# Substitutions in a nanobody against a DUF3617 protein

The target is a DUF3617 domain-containing protein from Alphaproteobacteria.

Target sequence: MFNMSRSTGLYFLLSCGGLLLTSQAHAFDLNGAWATGADQCSKIFVKKGDKISFAQFSEEFGRGFVVDGNDVRGKTERCTITSRKETGDTIDFQAACASEIMATSTNLRLKILDANSVSRIFTDPAFAGMELTFYRCSM

Starting nanobody, numbered sequentially: EVQLVESGGGLVQPGRSLTLSCAASGFIISFVPMGWYRQAPGKQRELVAAILLGKTNYADSVKGRFTISRDNAKNSIYLQMNSLRPEDTALYYCAAALGSFAYLYWGQGTQVTVSS

Co-folded model of the target and the binder:
Amino acid sequence: MFNMSRSTGLYFLLSCGGLLLTSQAHAFDLNGAWATGADQCSKIFVKKGDKISFAQFSEEFGRGFVVDGNDVRGKTERCTITSRKETGDTIDFQAACASEIMATSTNLRLKILDANSVSRIFTDPAFAGMELTFYRCSM
Amino acid sequence: EVQLVESGGGLVQPGRSLTLSCAASGFIISFVPMGWYRQAPGKQRELVAAILLGKTNYADSVKGRFTISRDNAKNSIYLQMNSLRPEDTALYYCAAALGSFAYLYWGQGTQVTVSS
């Protein structure tokens, strides 16, 4: 059984039957844990069974986030992706985010650098043009 | 615990300089967007300068006069304020974007007063 691609766009045709050689344009896979340095992963995250959570003092070592489908978790916020648009190497998300004290809708922009690294591009005018690179953790 | 402690404010004459400092604890500043904001009497708080890694942003009103910098060894940011004007009179706050998506932590502020 071949993986049915989530490529549902008008530009990404899945050929049925004999398909192993069909080239597909796939959405970049963001699932997993990401940290501001590859050497920071075990200091930022802890894994208990199949669940990845933040270490108690993770902010002393760097920043990170965990993606599971449309769910994105930071140390103090949780977000649900409500829309995703991938244009070239850039992914734009709309997300509904909540913390202990507020809920809001926000934009997240990522630039894909390679299979194991992305840069967060800040769209807030205060931080316009700034980037923060995150590396995929091997957990 | 996260703390931001500002210092270096004071009363100065127009045309003089001041350096503000913000010492951070509870996180490593090198991975955190940080900035200086100010609030003058009767006005809204506004961005003055922001820094992340090697990149900086400035409000138009301070470009060429103010310089934000970071010292990772001291876990601190600074604001060098040159050619001060009466319009620069404000309470200056250090801020850090520690939340995933625009949540800011604030310091207590340090007063800068520029008058003849």
């Amino acid at each position: 059984m071949f993986n049915m691609s989530r490529s549902t766009g008008l530009y990404f045709l899945l050929s049925c039957g004999g398909l192993l050689l069909t080239s597909q344009a796939h959405a970049f896979d963001l699932n997993g844990a990401w940290a501001t340095g590859a050497d920071q992963c075990s200091k930022i995250f802890v894994k208990k069974g199949d669940k990845i959570s933040f270490a108690q003092f993770s902010e002393e070592f760097g920043r990170g986030f965990v993606v599971d489908g449309n769910d994105v978790r930071g140390k103090t916020e949780r977000c649900t992706i409500t829309s995703r648009k991938e244009t070239g190497d850039t992914i734009d998300f709309q997300a509904a985010c909540a913390s202990e004290i507020m809920a809001t809708s926000t934009n997240l922009r990522l630039k894909i650098l390679d299979a194991n690294s992305v840069s967060r591009i800040f769209t807030d005018p205060a931080f316009a043009g700034m980037e923060l690179t995150f590396y995929r953790c091997s957990m | 615990e996260v703390q931001l402690v500002e210092s270096g404010g004071g009363l100065v004459q127009p045309g003089r300089s001041l350096t503000l400092s913000c010492a951070a604890s509870g996180f490593i500043i090198s991975f955190v967007p940080m900035g200086w904001y100010r609030q003058a009497p009767g006005k809204q708080r506004e961005l003055v300068a922001a820094i992340l890694l090697g990149k900086t942003n400035y409000a138009d009103s301070v470009k060429g006069r103010f310089t934000i910098s970071r010292d990772n060894a001291k876990n601190s940011i600074y604001l060098q304020m040159n050619s001060l004007r009466p319009e620069d009179t404000a309470l200056y706050y250090c801020a850090a974007a520690l939340g995933s998506f625009a949540y800011l932590y604030w310091g207590q502020g340090t007063q800068v007063t520029v008058s003849s």

All structures and binding changes here come from a computational model's assessment of each variant's interface, not from measurement.

## G26L

Does the G26L candidate lose affinity for the target?

Result: No, predicted affinity is preserved. Glycine at this CDR1 position has no steady target contact, and leucine only grazes target E59. The starting design remains the current lead.

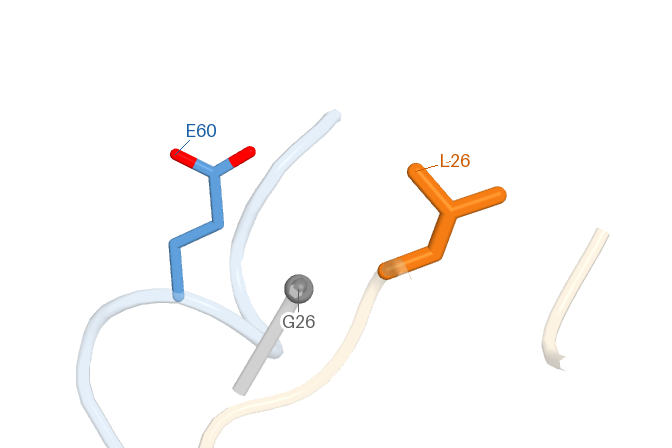
G26L near target E60, with the old residue gray, the new one orange and the target's residues blue. Each close-up shows one of several predicted models, with close polar atoms joined by dashes; the text follows the consensus of the predictions, so the two can differ.

## S100I

What does S100I do to the interaction?

Result: It tightens the modelled interaction. In CDR3, serine offers only a backbone hydrogen bond to target E77. Isoleucine keeps it, adds a backbone bond to target R120 and nestles against F65, R73, G74 and E77, while binder Y103 also reaches E77. The branched nonpolar side chain probably fills space that serine leaves empty. S100I is carried forward.

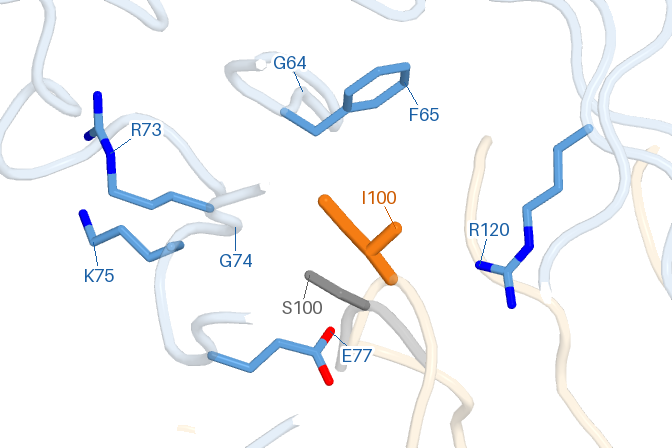
S100I among target F65, R73, G74, E77 and R120.

## S30E

Is the S30E candidate a stronger or weaker binder than the current lead?

Result: Stronger, by prediction. Neither serine nor glutamate at this CDR1 position touches the target steadily, so direct contacts do not explain the gain. The current lead now carries S30E and S100I.

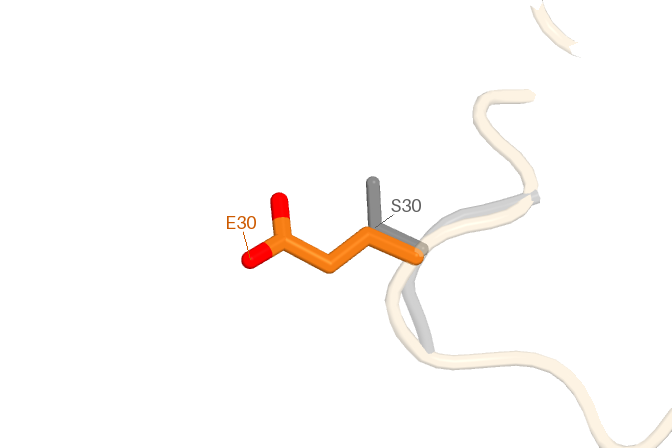
S30E, with no target residue close enough to draw.

## K55S

After K55S, does the nanobody bind more or less avidly?

Result: Apparently neither; computed binding looks unchanged. Both side chains rest against target M130 from CDR2, suggesting that lysine's length and charge are dispensable. The current lead keeps K55.

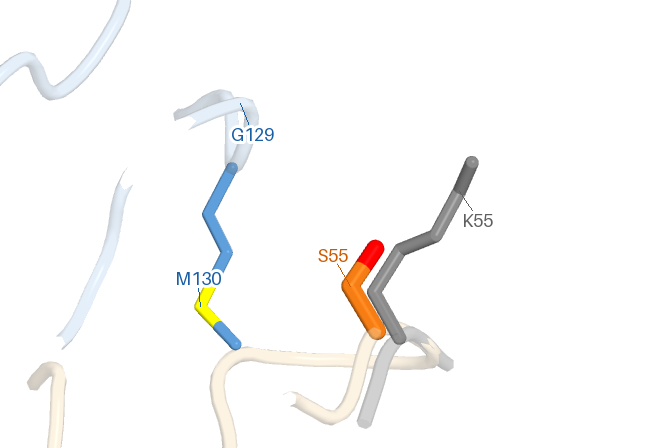
K55S beside target G129 and M130.

## Y103H

What is the expected binding outcome of Y103H?

Result: Probably unchanged binding. Histidine's smaller ring preserves this CDR3 position's contact with target M102. Binder F101 picks up target A95 without evident benefit, and the substitution is not kept.

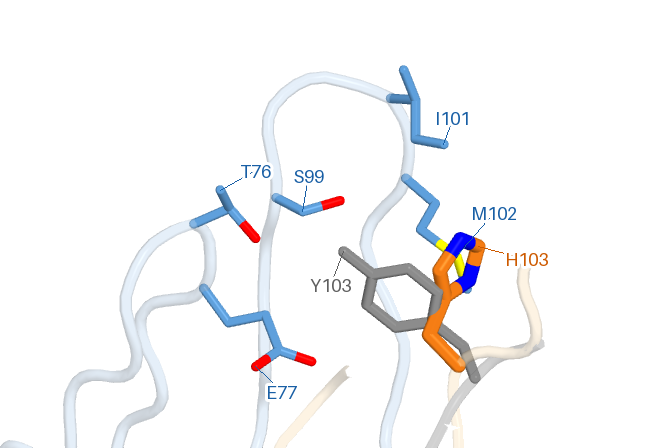
Y103H near target E77, I101 and M102.

## L98E

How does L98E affect binding?

Result: It impairs predicted binding. The CDR3 leucine only brushes target R63 and E77, whereas glutamate forms a salt bridge with R63. However, CDR1 rearranges: binder I28 and F31 engage R63, F27 leaves target E59, and I28 loses target F61 and its backbone hydrogen bond with E59. That shift may cost more than the salt bridge earns. L98 stays.

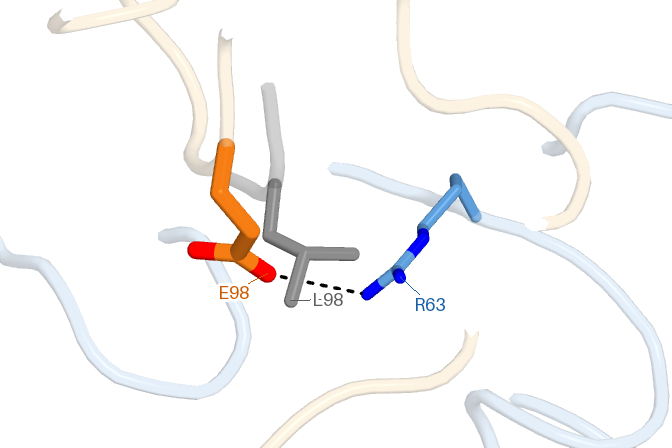
L98E beside target R63.

## I28Y

Does the I28Y candidate lose affinity?

Result: Yes, affinity is predicted to fall. The CDR1 isoleucine lies against target E60 and F61 in a helix and bonds backbone to backbone with E59. Tyrosine touches E59 and E60 but loses that bond and F61, and binder F27 also parts from E59. The ring may be too bulky to seat the loop, and new contacts from binder F31 and Y105 do not compensate. I28 stays.

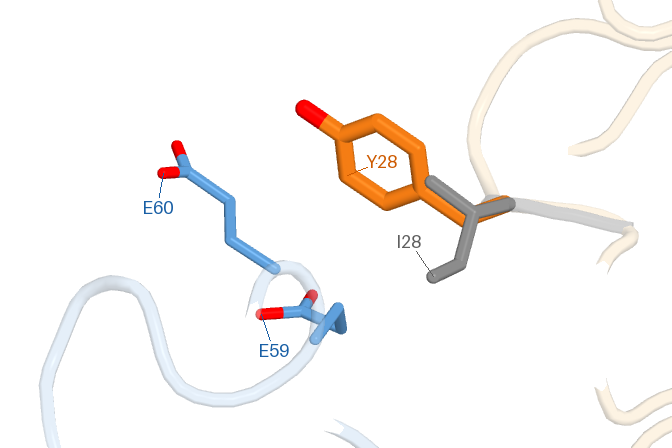
I28Y near target E59 and E60, with the old binder laid onto the new pose.

## L52F

What does L52F do to the interaction?

Result: It greatly loosens the modelled interaction. The CDR2 leucine fits against target F122 and M130; phenylalanine keeps M130 but trades F122 for L132. CDR1 also loses its backbone bond with target E59, while binder F31 gains target F61, G62 and R63. Both residues are hydrophobic, so shape is the likely problem. L52 stays.

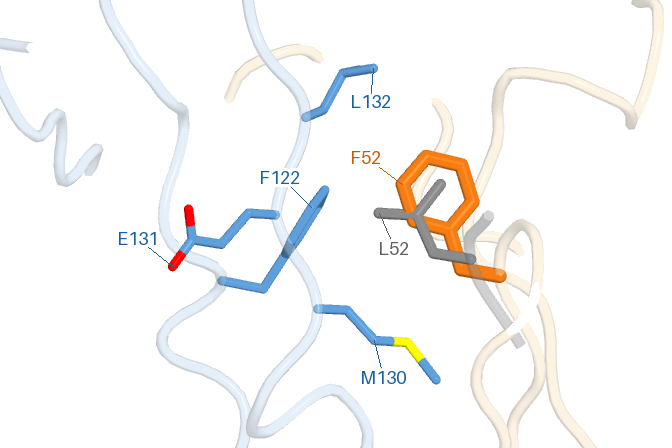
L52F among target F122, M130, E131 and L132.

## N57Y

Is the N57Y candidate stronger or weaker than the current lead?

Result: Far weaker, in the prediction. The CDR2 asparagine hydrogen-bonds to the backbone of target A126 and A128 and leans on M130. Tyrosine loses those bonds and merely skims M130. Binder K55 gains a bond to target G129, while binder I100 loses target G74. A compact amide seems to suit this target loop's backbone, and N57 is retained.

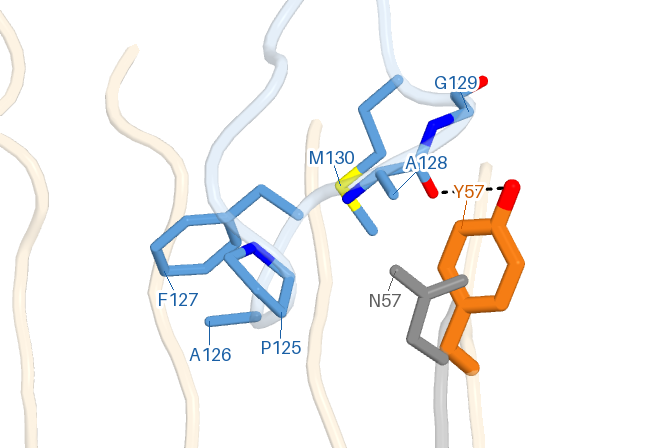
N57Y beside target residues P125 through M130.

## F31Y

After F31Y, does the nanobody bind more or less avidly?

Result: Apparently neither; predicted binding holds. Tyrosine keeps this CDR1 ring's contacts with target T36 and L132, adds G62 and hydrogen-bonds to Q40. The new bond may only repay the cost of taking the hydroxyl out of water. The current lead is unchanged.

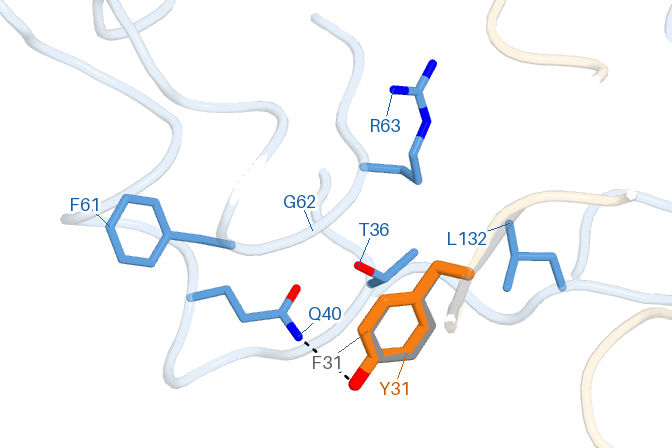
F31Y among target T36, Q40, G62 and L132.

## F31E

What is the expected binding outcome of F31E?

Result: Probably diminished binding. Glutamate touches and hydrogen-bonds to target T36 but gives up L132, and binder I28 loses its hold on target E59 and F61. Gains at binder K55 and F101 do not offset this. Since tyrosine is tolerated, the aromatic surface seems to matter. F31 stays.

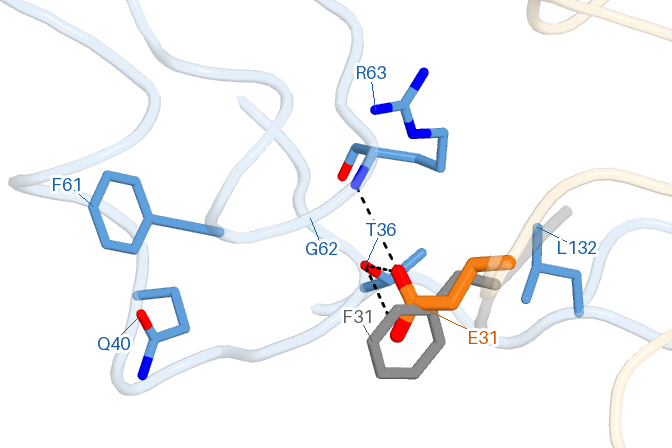
F31E near target T36, F61 and L132.

## I51W

How does I51W affect binding?

Result: It impairs computed binding. Either CDR2 residue makes only glancing contact with target M130. Binder F27 loses target E59, while binder F101 gains target A95 and N107, but these indirect changes offer no clear explanation. I51 stays.

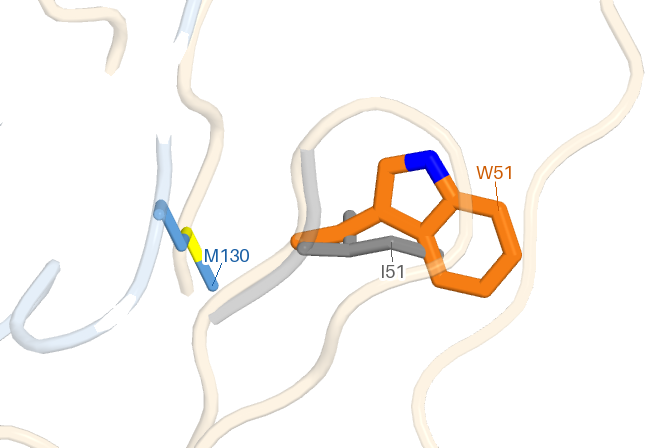
I51W near target M130.

## F27L

Does the F27L candidate lose affinity?

Result: No, modelled affinity is preserved. The CDR1 phenylalanine rests on target E59, while leucine only brushes E59, E60 and R63. The ring's contact appears expendable, though the current lead keeps it.

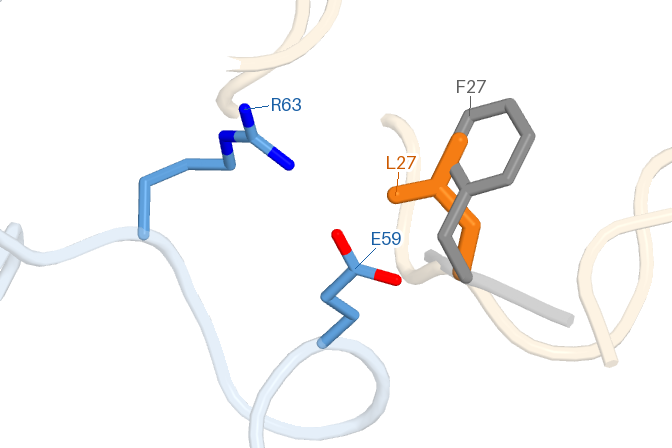
F27L near target E59 and R63.

## F27I

What does F27I do to the interaction?

Result: Nothing notable; the predicted interaction holds. Isoleucine only skims target E59 and R63, and binder I28 loses target F61, suggesting that this contact alone is not essential either. F27I is not adopted.

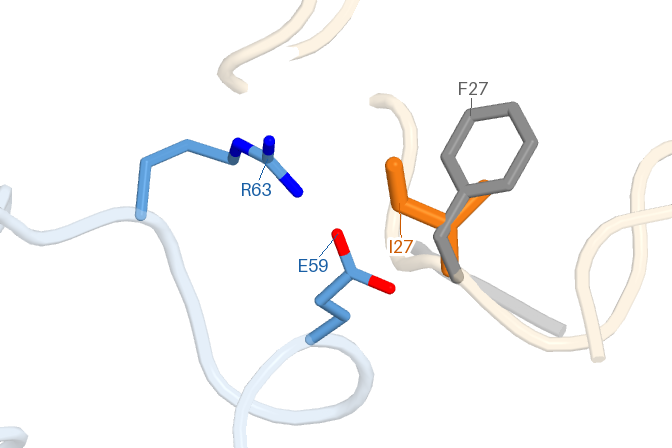
F27I near target E59 and R63.

## L52Y

Is the L52Y candidate stronger or weaker than the current lead?

Result: Far weaker, as modelled. Like phenylalanine, tyrosine keeps target M130 and exchanges F122 for L132, and CDR1 again loses its backbone bond with target E59. The shared outcome points to the ring's bulk rather than the hydroxyl. L52 stays.

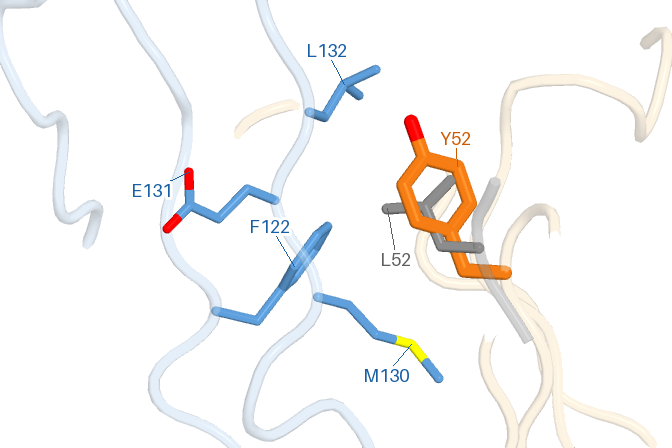
L52Y among target F122, M130, E131 and L132.

## G99A

After G99A, does the nanobody bind more or less avidly?

Result: Apparently neither; computed binding looks the same. The CDR3 glycine lightly touches target R63, E77 and R120, and alanine grazes E77 and R120. A methyl group seems to fit without contributing, so G99 remains.

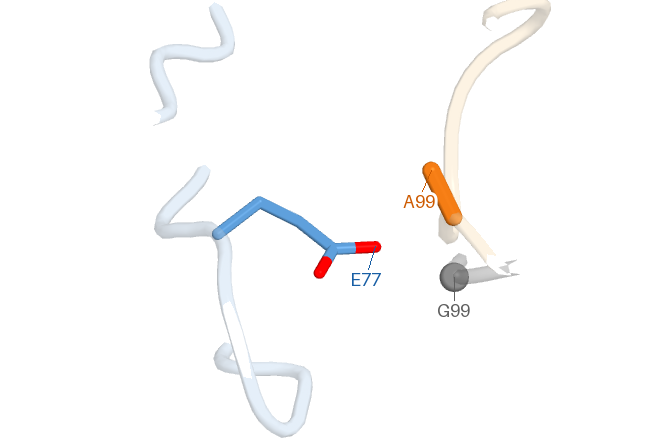
G99A beside target E77.

## I100A

What is the expected binding outcome of I100A?

Result: Probably diminished binding. In the current lead, isoleucine sits against target F65, V72, G74 and C79, with a backbone hydrogen bond to R120. Alanine's backbone bonds to both E77 and R120, but the packing disappears. As with serine, backbone bonds seem unable to replace nonpolar bulk. I100 stays.

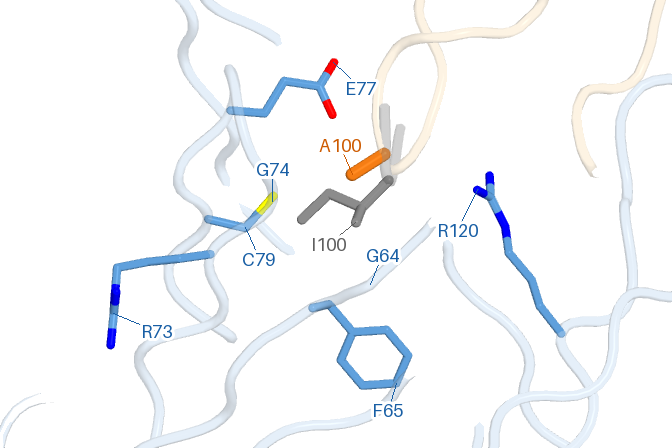
I100A among target F65, G74, E77, C79 and R120.

## L53H

How does L53H affect binding?

Result: It leaves predicted binding unchanged. The CDR2 leucine just reaches target E131 and L132, and histidine grazes only L132. Binder L98 gains target R63 and binder L52 loses target F122, so losing F122 may not by itself explain the aromatic candidates at position 52. L53H is not kept.

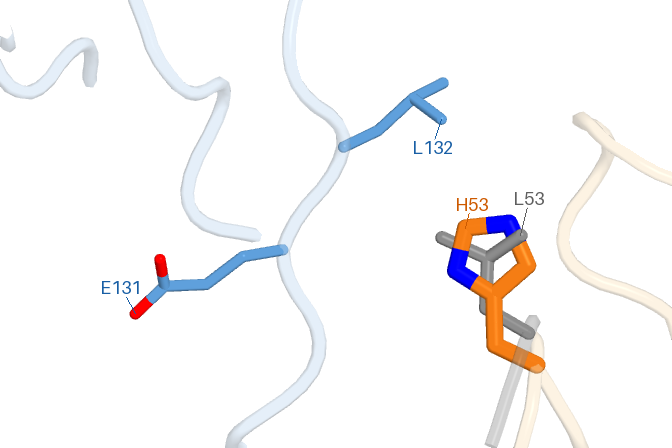
L53H near target E131 and L132.

## What the predictions favor

The best design carries S30E and S100I. It is predicted to bind far better than the start, with a confidently modelled interface.

Final sequence: EVQLVESGGGLVQPGRSLTLSCAASGFIIEFVPMGWYRQAPGKQRELVAAILLGKTNYADSVKGRFTISRDNAKNSIYLQMNSLRPEDTALYYCAAALGIFAYLYWGQGTQVTVSS

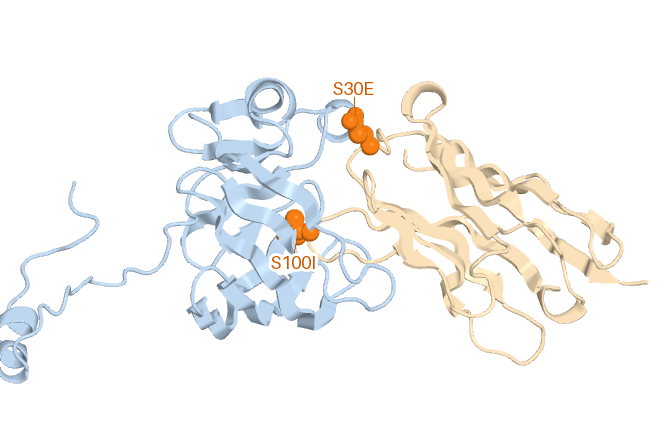
The final complex, with the target pale blue, the binder pale orange and the S30E and S100I side chains as orange spheres.

The predictions favor a substantial nonpolar side chain at binder position 100, against target F65, V72 and C79. In CDR2, they favor leucine at 52 against target F122 and M130, and asparagine at 57 to bond with the target loop's backbone. In CDR1, they favor isoleucine at 28 along the target helix, an aromatic ring at 31 and, for unexplained reasons, glutamate at 30. Binder P33, A50, A97 and L104 surround target F127, and binder F101 meets target E77, C79 and C97, though no candidate tests these positions.

Binder positions 26, 27, 53, 55, 99 and 103 tolerate the substitutions tried. The predictions disfavor bulky rings at 28, 51 and especially 52 and 57, glutamate at 31 or 98, and small side chains at 100. A new salt bridge or hydrogen bond is best judged alongside what it displaces: every candidate that loses the backbone bond between binder position 28 and target E59 is predicted to bind more weakly.